The target was an RNase III domain-containing protein from a Candidatus Bathyarchaeota archaeon.

Target sequence, possibly a single domain: MSKPNRGAREDGGRLDEKRLLSILLDKELAKFGDSLLNFSYSLALTKRKGKPTGNNVNNKVLSAAAKNAGIRRMLPSRMDRGDIADSVEALIGYAWLNRKVTLDELSSTLEDRIEEPVEAIERLIKIVLKRLRK

Starting minibinder sequence: DDDDSSDGLKKLEKLAKKMEKALATMFPKPEEALEKAIEEGKSKEEIEEAEKKLKKEERKAVRILRKFGKKLNKLLSQ

Computed backbone of the complex, before any changes:
Amino acid sequence: MSKPNRGAREDGGRLDEKRLLSILLDKELAKFGDSLLNFSYSLALTKRKGKPTGNNVNNKVLSAAAKNAGIRRMLPSRMDRGDIADSVEALIGYAWLNRKVTLDELSSTLEDRIEEPVEAIERLIKIVLKRLRK
Amino acid sequence: DDDDSSDGLKKLEKLAKKMEKALATMFPKPEEALEKAIEEGKSKEEIEEAEKKLKKEERKAVRILRKFGKKLNKLLSQ
Repeated sequence: MSKPNRGAREDGGRLDEKRLLSILLDKELAKFGDSLLNFSYSLALTKRKGKPTGNNVNNKVLSAAAKNAGIRRMLPSRMDRGDIADSVEALIGYAWLNRKVTLDELSSTLEDRIEEPVEAIERLIKIVLKRLRK
Repeated sequence: DDDDSSDGLKKLEKLAKKMEKALATMFPKPEEALEKAIEEGKSKEEIEEAEKKLKKEERKAVRILRKFGKKLNKLLSQ
């Protein structure tokens, strides 16, 4: 072995902080993640109610979950609630696109805590961050 | 149109599967290509081109998901 694999544990398949920040600030990923989350939430609501039921995941829920999961401290200090919510949507959209989370996982996690959407989104963020760091 | 609650859920699940199928062939290839270029020490130009391709595929995915979002909204309003 001509060289020690000194970076393998730290960056073996994980995102570096610079790439993660660029994802969190990506508005196209946020648009994708917004649609994906609303789809997943509507699916969860429909399963629990037994009839077609939709809702959006609002910015207050998303930003509270970001704070609880530790994403807020990764972001620029002057971002407003909507920008913070966009960062959560971008993260989840990215994770889905890159097979770090499935639609079924998104929907079932939201369904399991349908009455506690902040907690549900917080759990999704933590799952995604763990999988992206590996 | 028979809109009992079981039928509505089945329609939504079918739509979700169609969405996943439409998007499944697009990713993670562009992200893997970028990661591979970085790991192999490719030139700055080659890495920038891989990033450009990744962004192009992200924009396509947004367009596709918006189309499914419109279909979702129709089902939810019935």

All structures and effects on binding described here were computed predictions, not measurements.

## Mutant 1: A24E, E31N, E58L

Placed in the starting binder, A24E, E31N and E58L shifted predicted binding very favorably. On binder helix 2, E58 had sat near the like-charged target D26, whereas L58 packed against target E28, L29, F32 and L97. Replacing repulsion with hydrophobic contact plausibly helped, though no edit was tested alone.

On helix 1, E24 met target W96 in place of a backbone hydrogen bond to target R99. N31 gave up links to target R19, Y94 and N98 for a backbone hydrogen bond with target L97. This mutant became the reference, the best design so far and the basis for further edits.

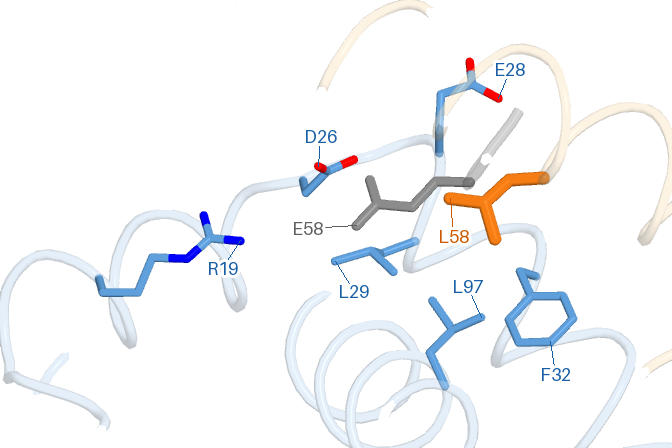
E58L is shown with the old side chain gray, the new one orange, and target R19, D26, E28, L29, F32 and L97 blue. Throughout, dashed lines are the polar contacts of just the one model drawn; the text follows the consensus of the predictions, so the two can differ.

## Mutant 2: I38L, V62A, S77P

With I38L, V62A and S77P, predicted binding came out weaker than for the reference. Binder V62 had rested on target K31 and F32, but the smaller alanine only grazed target S35. L38 kept little of the contact with target R19. These losses probably outweighed the new contact between P77 and target P52, and the edits were dropped.

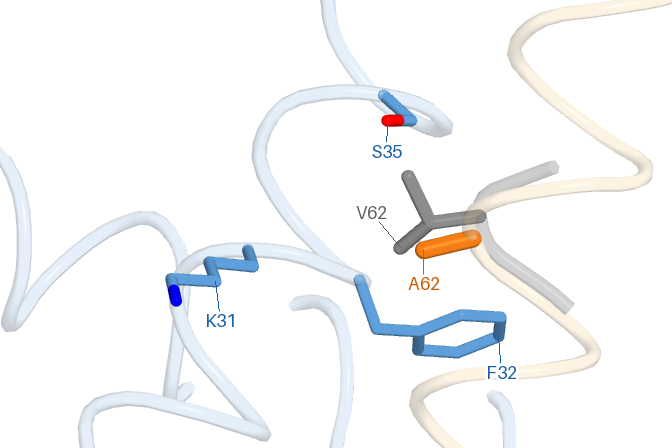
V62A is shown with target K31, F32 and S35.

## Mutant 3: L23I, L65E

L23I and L65E were predicted to make a looser binder than the reference. I23 preserved the contacts with target F32 and W96. E65 hydrogen-bonded to target S35, but lost target L36 and brought a charge against target F32. The cost of partly burying a carboxylate was the likelier cause. Neither edit was kept.

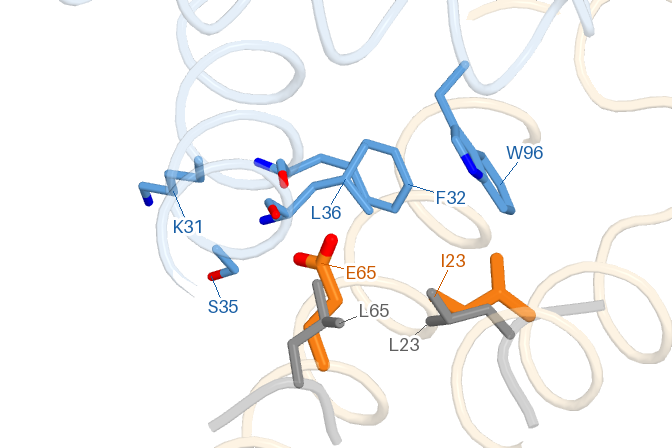
L65E and L23I are shown with target K31, F32, S35, L36 and W96.

## Mutant 4: E35Q, V62W

For E35Q with V62W, predicted binding moved sharply downward. Binder E35 had formed a salt bridge with target R19 and a hydrogen bond with target Y94, and neutral glutamine kept neither. W62 found no stable contact, perhaps being too bulky for the spot valine had filled beside target K31 and F32. The reference stood.

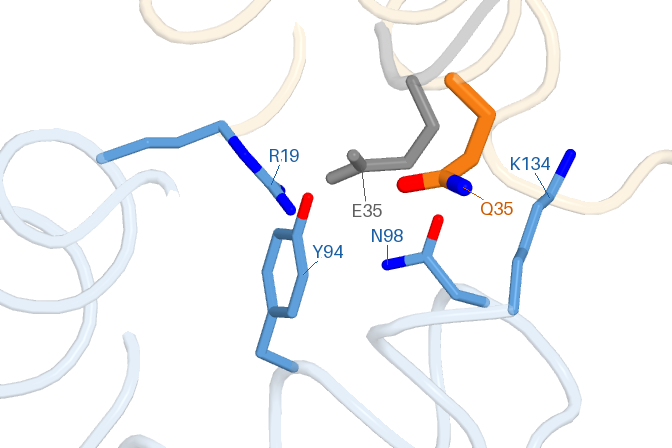
E35Q is shown near target R19, Y94 and N98, with the old binder superimposed on the new pose.

## Mutant 5: L15F, L58W, F68S

The binder bearing L15F, L58W and F68S was predicted to engage the target far less tightly than the reference, and was discarded. It could not be placed reliably, so its contacts offered no explanation. Tryptophan may have overfilled the site of L58, while the other edits changed two residues near target F39.

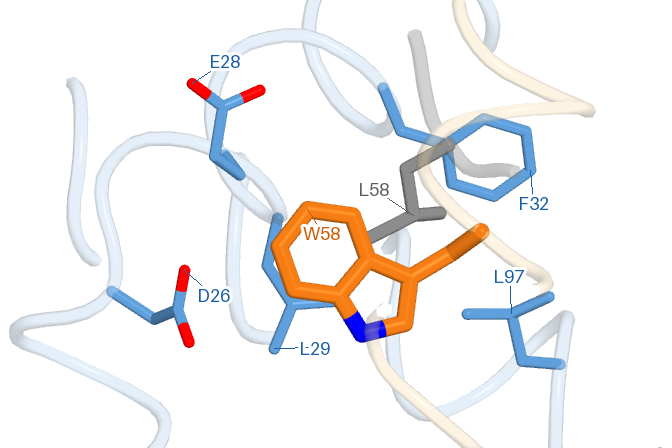
L58W is shown with target D26, E28, L29, F32 and L97.

## Mutant 6: L58R, N73Q

Introducing L58R and N73Q into the reference shifted computed binding very unfavorably. R58 formed a salt bridge with target D26 but gave up packing against target E28, F32 and L97. Binder position 73 made no lasting contact before or after. A charge pair apparently could not replace leucine's hydrophobic fit, and both edits were dropped.

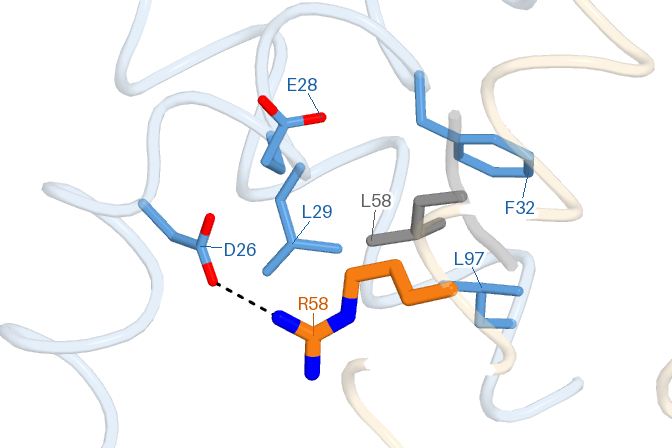
L58R is shown with target D26, E28, L29, F32 and L97.

## Mutant 7: L54I, R59H

With L54I and R59H, modelled binding was weaker than for the reference. H59 still touched target E28, but the shorter, mostly neutral histidine lost arginine's salt bridge to it. That probably mattered more than I54 losing a faint contact with target L97. The reference was unchanged.

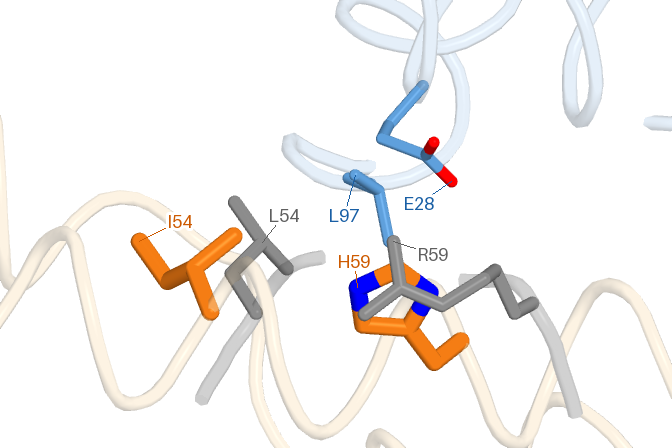
R59H and L54I are shown with target E28 and L97.

## Mutant 8: A16G, L76Y

A16G and L76Y left the binder neither tighter nor looser in the prediction. G16 retained little of alanine's packing against target F39. In the binder's terminal loop, L76 had touched target P52 and T53, while Y76 lay against target T46, K51 and P52. A loss and a gain may have cancelled. Neither edit was carried forward.

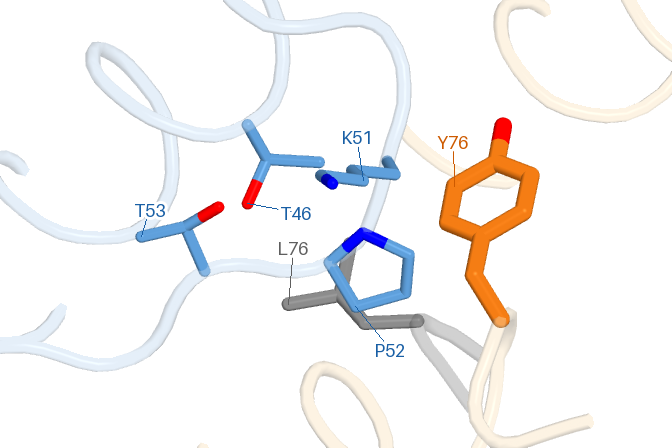
L76Y is shown with target T46, K51, P52 and T53.

## Mutant 9: L58E, G69N

L58E and G69N sent predicted binding steeply downward. Glutamate again sat near target D26 and, of leucine's partners, kept only target L29. N69 gained a hydrogen bond to target S35, but binder E35 lost its bonds to target R19 and Y94, and binder R66 approached the like-charged target K31. The result fitted a preference for leucine at binder position 58, and the edits were discarded.

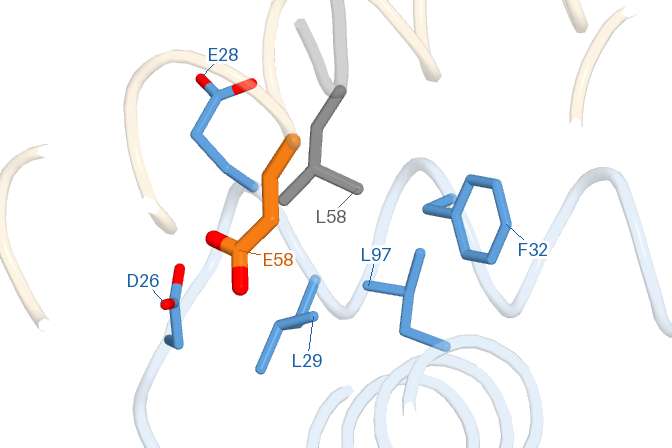
L58E is shown with target D26, E28, L29, F32 and L97.

## Mutant 10: L34V, R59Y, A61E

The binder carrying L34V, R59Y and A61E was expected to hold the target far less tightly than the reference, and was set aside. No trustworthy pose emerged, leaving only the old contacts as clues. Tyrosine could not reproduce the salt bridge from binder R59 to target E28, and E61 put a charge where alanine had met target F32. Binder L34 had only brushed target R19.

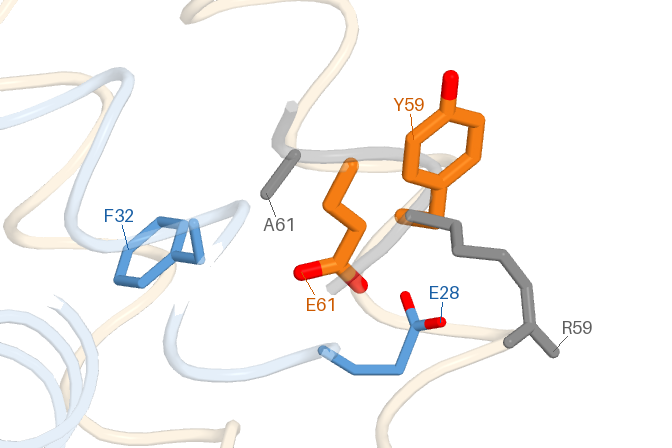
R59Y and A61E are shown near target E28 and F32, with the mutant superimposed on the earlier design's pose.

## Mutant 11: K29E, V62I

Placed in the reference, K29E and V62I left predicted binding about where it was. Binder position 29 only skimmed target L97 and R99 with either charge. I62 packed against target K31 and F32 as valine had, suggesting that either branched side chain suited the site. Binder K55 gained a salt bridge to target E28 without evident net benefit. The reference was retained.

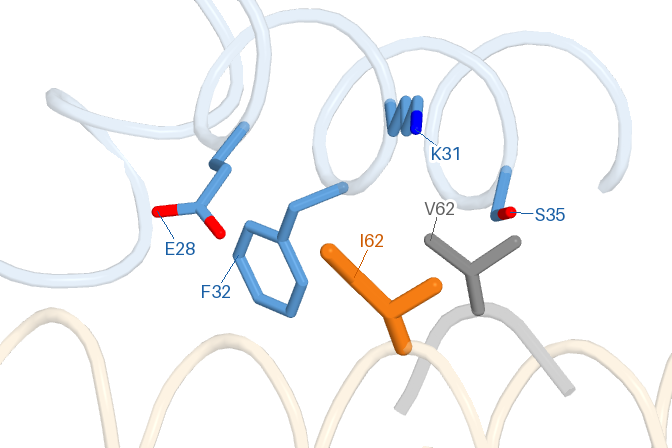
V62I is shown with target E28, K31, F32 and S35.

## Mutant 12: F27K, E35D, S77A

With F27K, E35D and S77A, computed binding came out far weaker than for the reference. K27 lost phenylalanine's contact with target L97 and placed a positive charge near target R99. D35 kept its charge but lost the bonds to target R19 and Y94, presumably because aspartate is one carbon shorter. Binder position 77 stayed out of steady contact. All three edits were dropped.

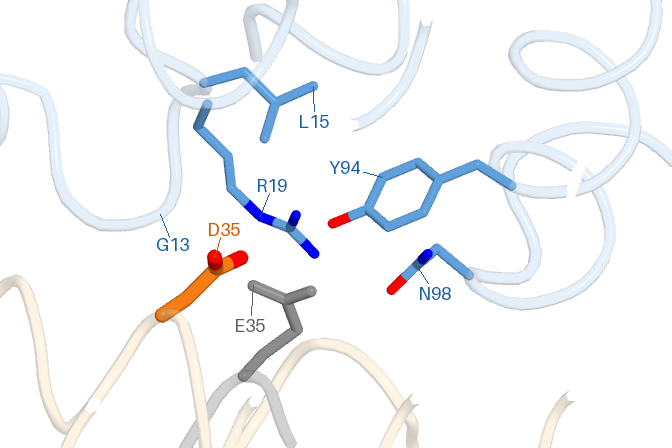
E35D is shown with target L15, R19, Y94 and N98.

## Mutant 13: F27L, E51K

F27L and E51K were predicted to make a tighter binder than the reference. Binder F27 had packed against target W96 and L97, with a backbone hydrogen bond to target R99. L27 instead lay against target F32 and L97, and binder N31 gained hydrogen bonds to target N98 and the backbone of target L97. Leucine may have let this stretch settle better. K51 made no persistent contact, although a longer-range charge effect could not be excluded. This mutant became the reference.

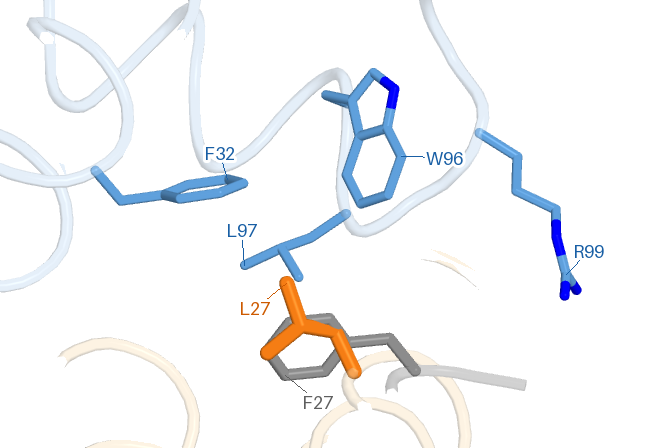
F27L is shown with target F32, W96, L97 and R99.

## Mutant 14: L9M, L27W, E39K

For L9M, L27W and E39K, the direction of predicted binding was strongly downward. W27 touched target L97 and R99 but no longer target F32, and binder E24 lost target W96. M9 still met target K47, and binder position 39 had no stable partner either way. Tryptophan's bulk was therefore the main suspect. None of the edits was kept.

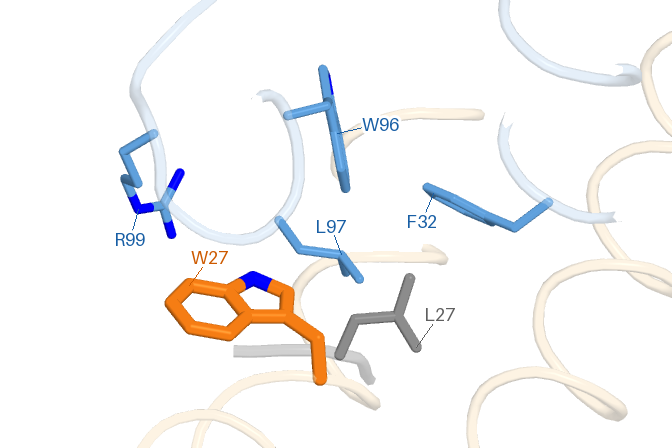
L27W is shown with target F32, W96, L97 and R99.

## Mutant 15: L27V, L58F

The binder bearing L27V and L58F was modelled as engaging the target less tightly than the reference. Both new residues kept the old partners, and V27 added target W96, so their own contacts did not explain the decline. Altered shape may have disturbed their neighbors: binder L23 lost target F32, and binder N31 lost a hydrogen bond to target L97. Both leucines stayed.

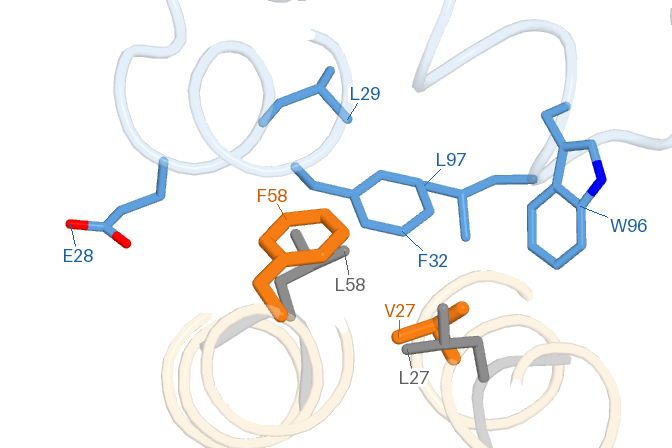
L58F and L27V are shown with target E28, L29, F32, W96 and L97.

## Mutant 16: P28L, L65K

Adding P28L and L65K to the reference shifted predicted binding unfavorably. Binder L65 had covered target F32, S35 and L36, but lysine touched only the serine. Binder position 28 remained at the margin. Together with the earlier L65E mutant, this suggested that neither charge suited the largely nonpolar patch. The edits were dropped.

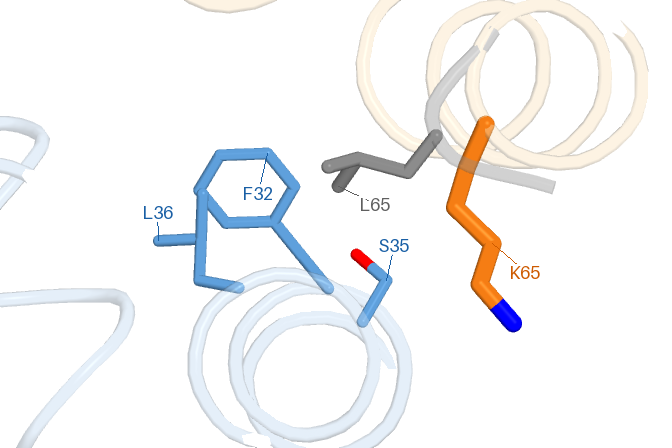
L65K is shown with target F32, S35 and L36.

## Mutant 17: A61G, N73L

With A61G and N73L, predicted binding came out stronger than for the reference. Binder N73 had lacked a steady partner, whereas L73 packed against the target loop at P52 and T53. G61 kept only a trace of alanine's contact with target F32, while binder L65, L72 and L76 gained target F39, L43 and K51, respectively. The new leucine plausibly extended the hydrophobic face, and glycine may have let helix 2 sit closer. Both edits were kept.

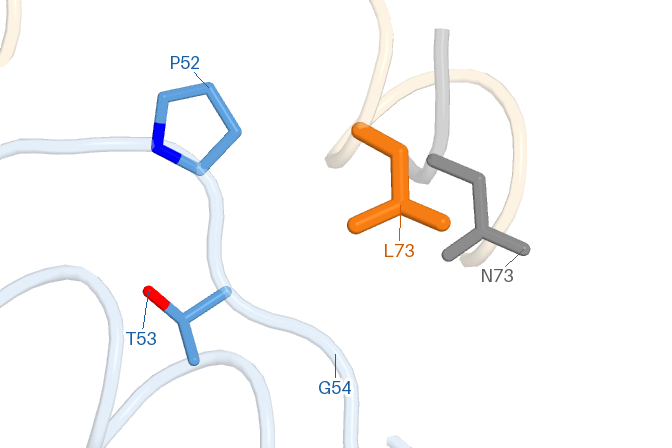
N73L is shown with target P52, T53 and G54.

## Final design

Mutant 17 was the best design overall, with predicted binding far stronger than at the start. It carried A24E, F27L, E31N, E51K, E58L, A61G and N73L.

Final sequence: DDDDSSDGLKKLEKLAKKMEKALETMLPKPNEALEKAIEEGKSKEEIEEAKKKLKKELRKGVRILRKFGKKLLKLLSQ

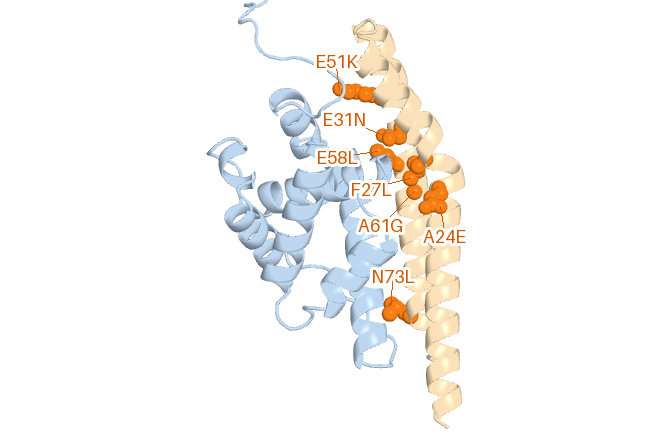
The final complex is shown with the target pale blue, the binder pale orange, and side chains that differ from the start as orange spheres.

## What the predictions favored

Because edits always came in groups, these preferences were inferred. The predictions favored medium-sized aliphatic side chains around target F32: leucine at binder positions 23, 27, 58 and 65, and valine or isoleucine at 62, with a small residue at 61. Binder L72, L73 and L76 continued this nonpolar face from target F39 to the loop around target P52.

Polar contacts called for both suitable chemistry and reach. Binder E35 paired with target R19 and Y94, binder R59 with target E28, and binder N31 with target L97 and N98. Binder M19 and E20, never edited, contacted the patch formed by target F39, W96 and L103.

The binder changes to avoid, according to the predictions, were charges at 27, 58, 61 or 65, tryptophan at 27, 58 or 62, alanine at 62, and shorter or neutral replacements for E35 and R59. Even the hydrophobic pair of V27 and F58 fared worse than two leucines, suggesting that this target favored a particular shape as well as nonpolar chemistry.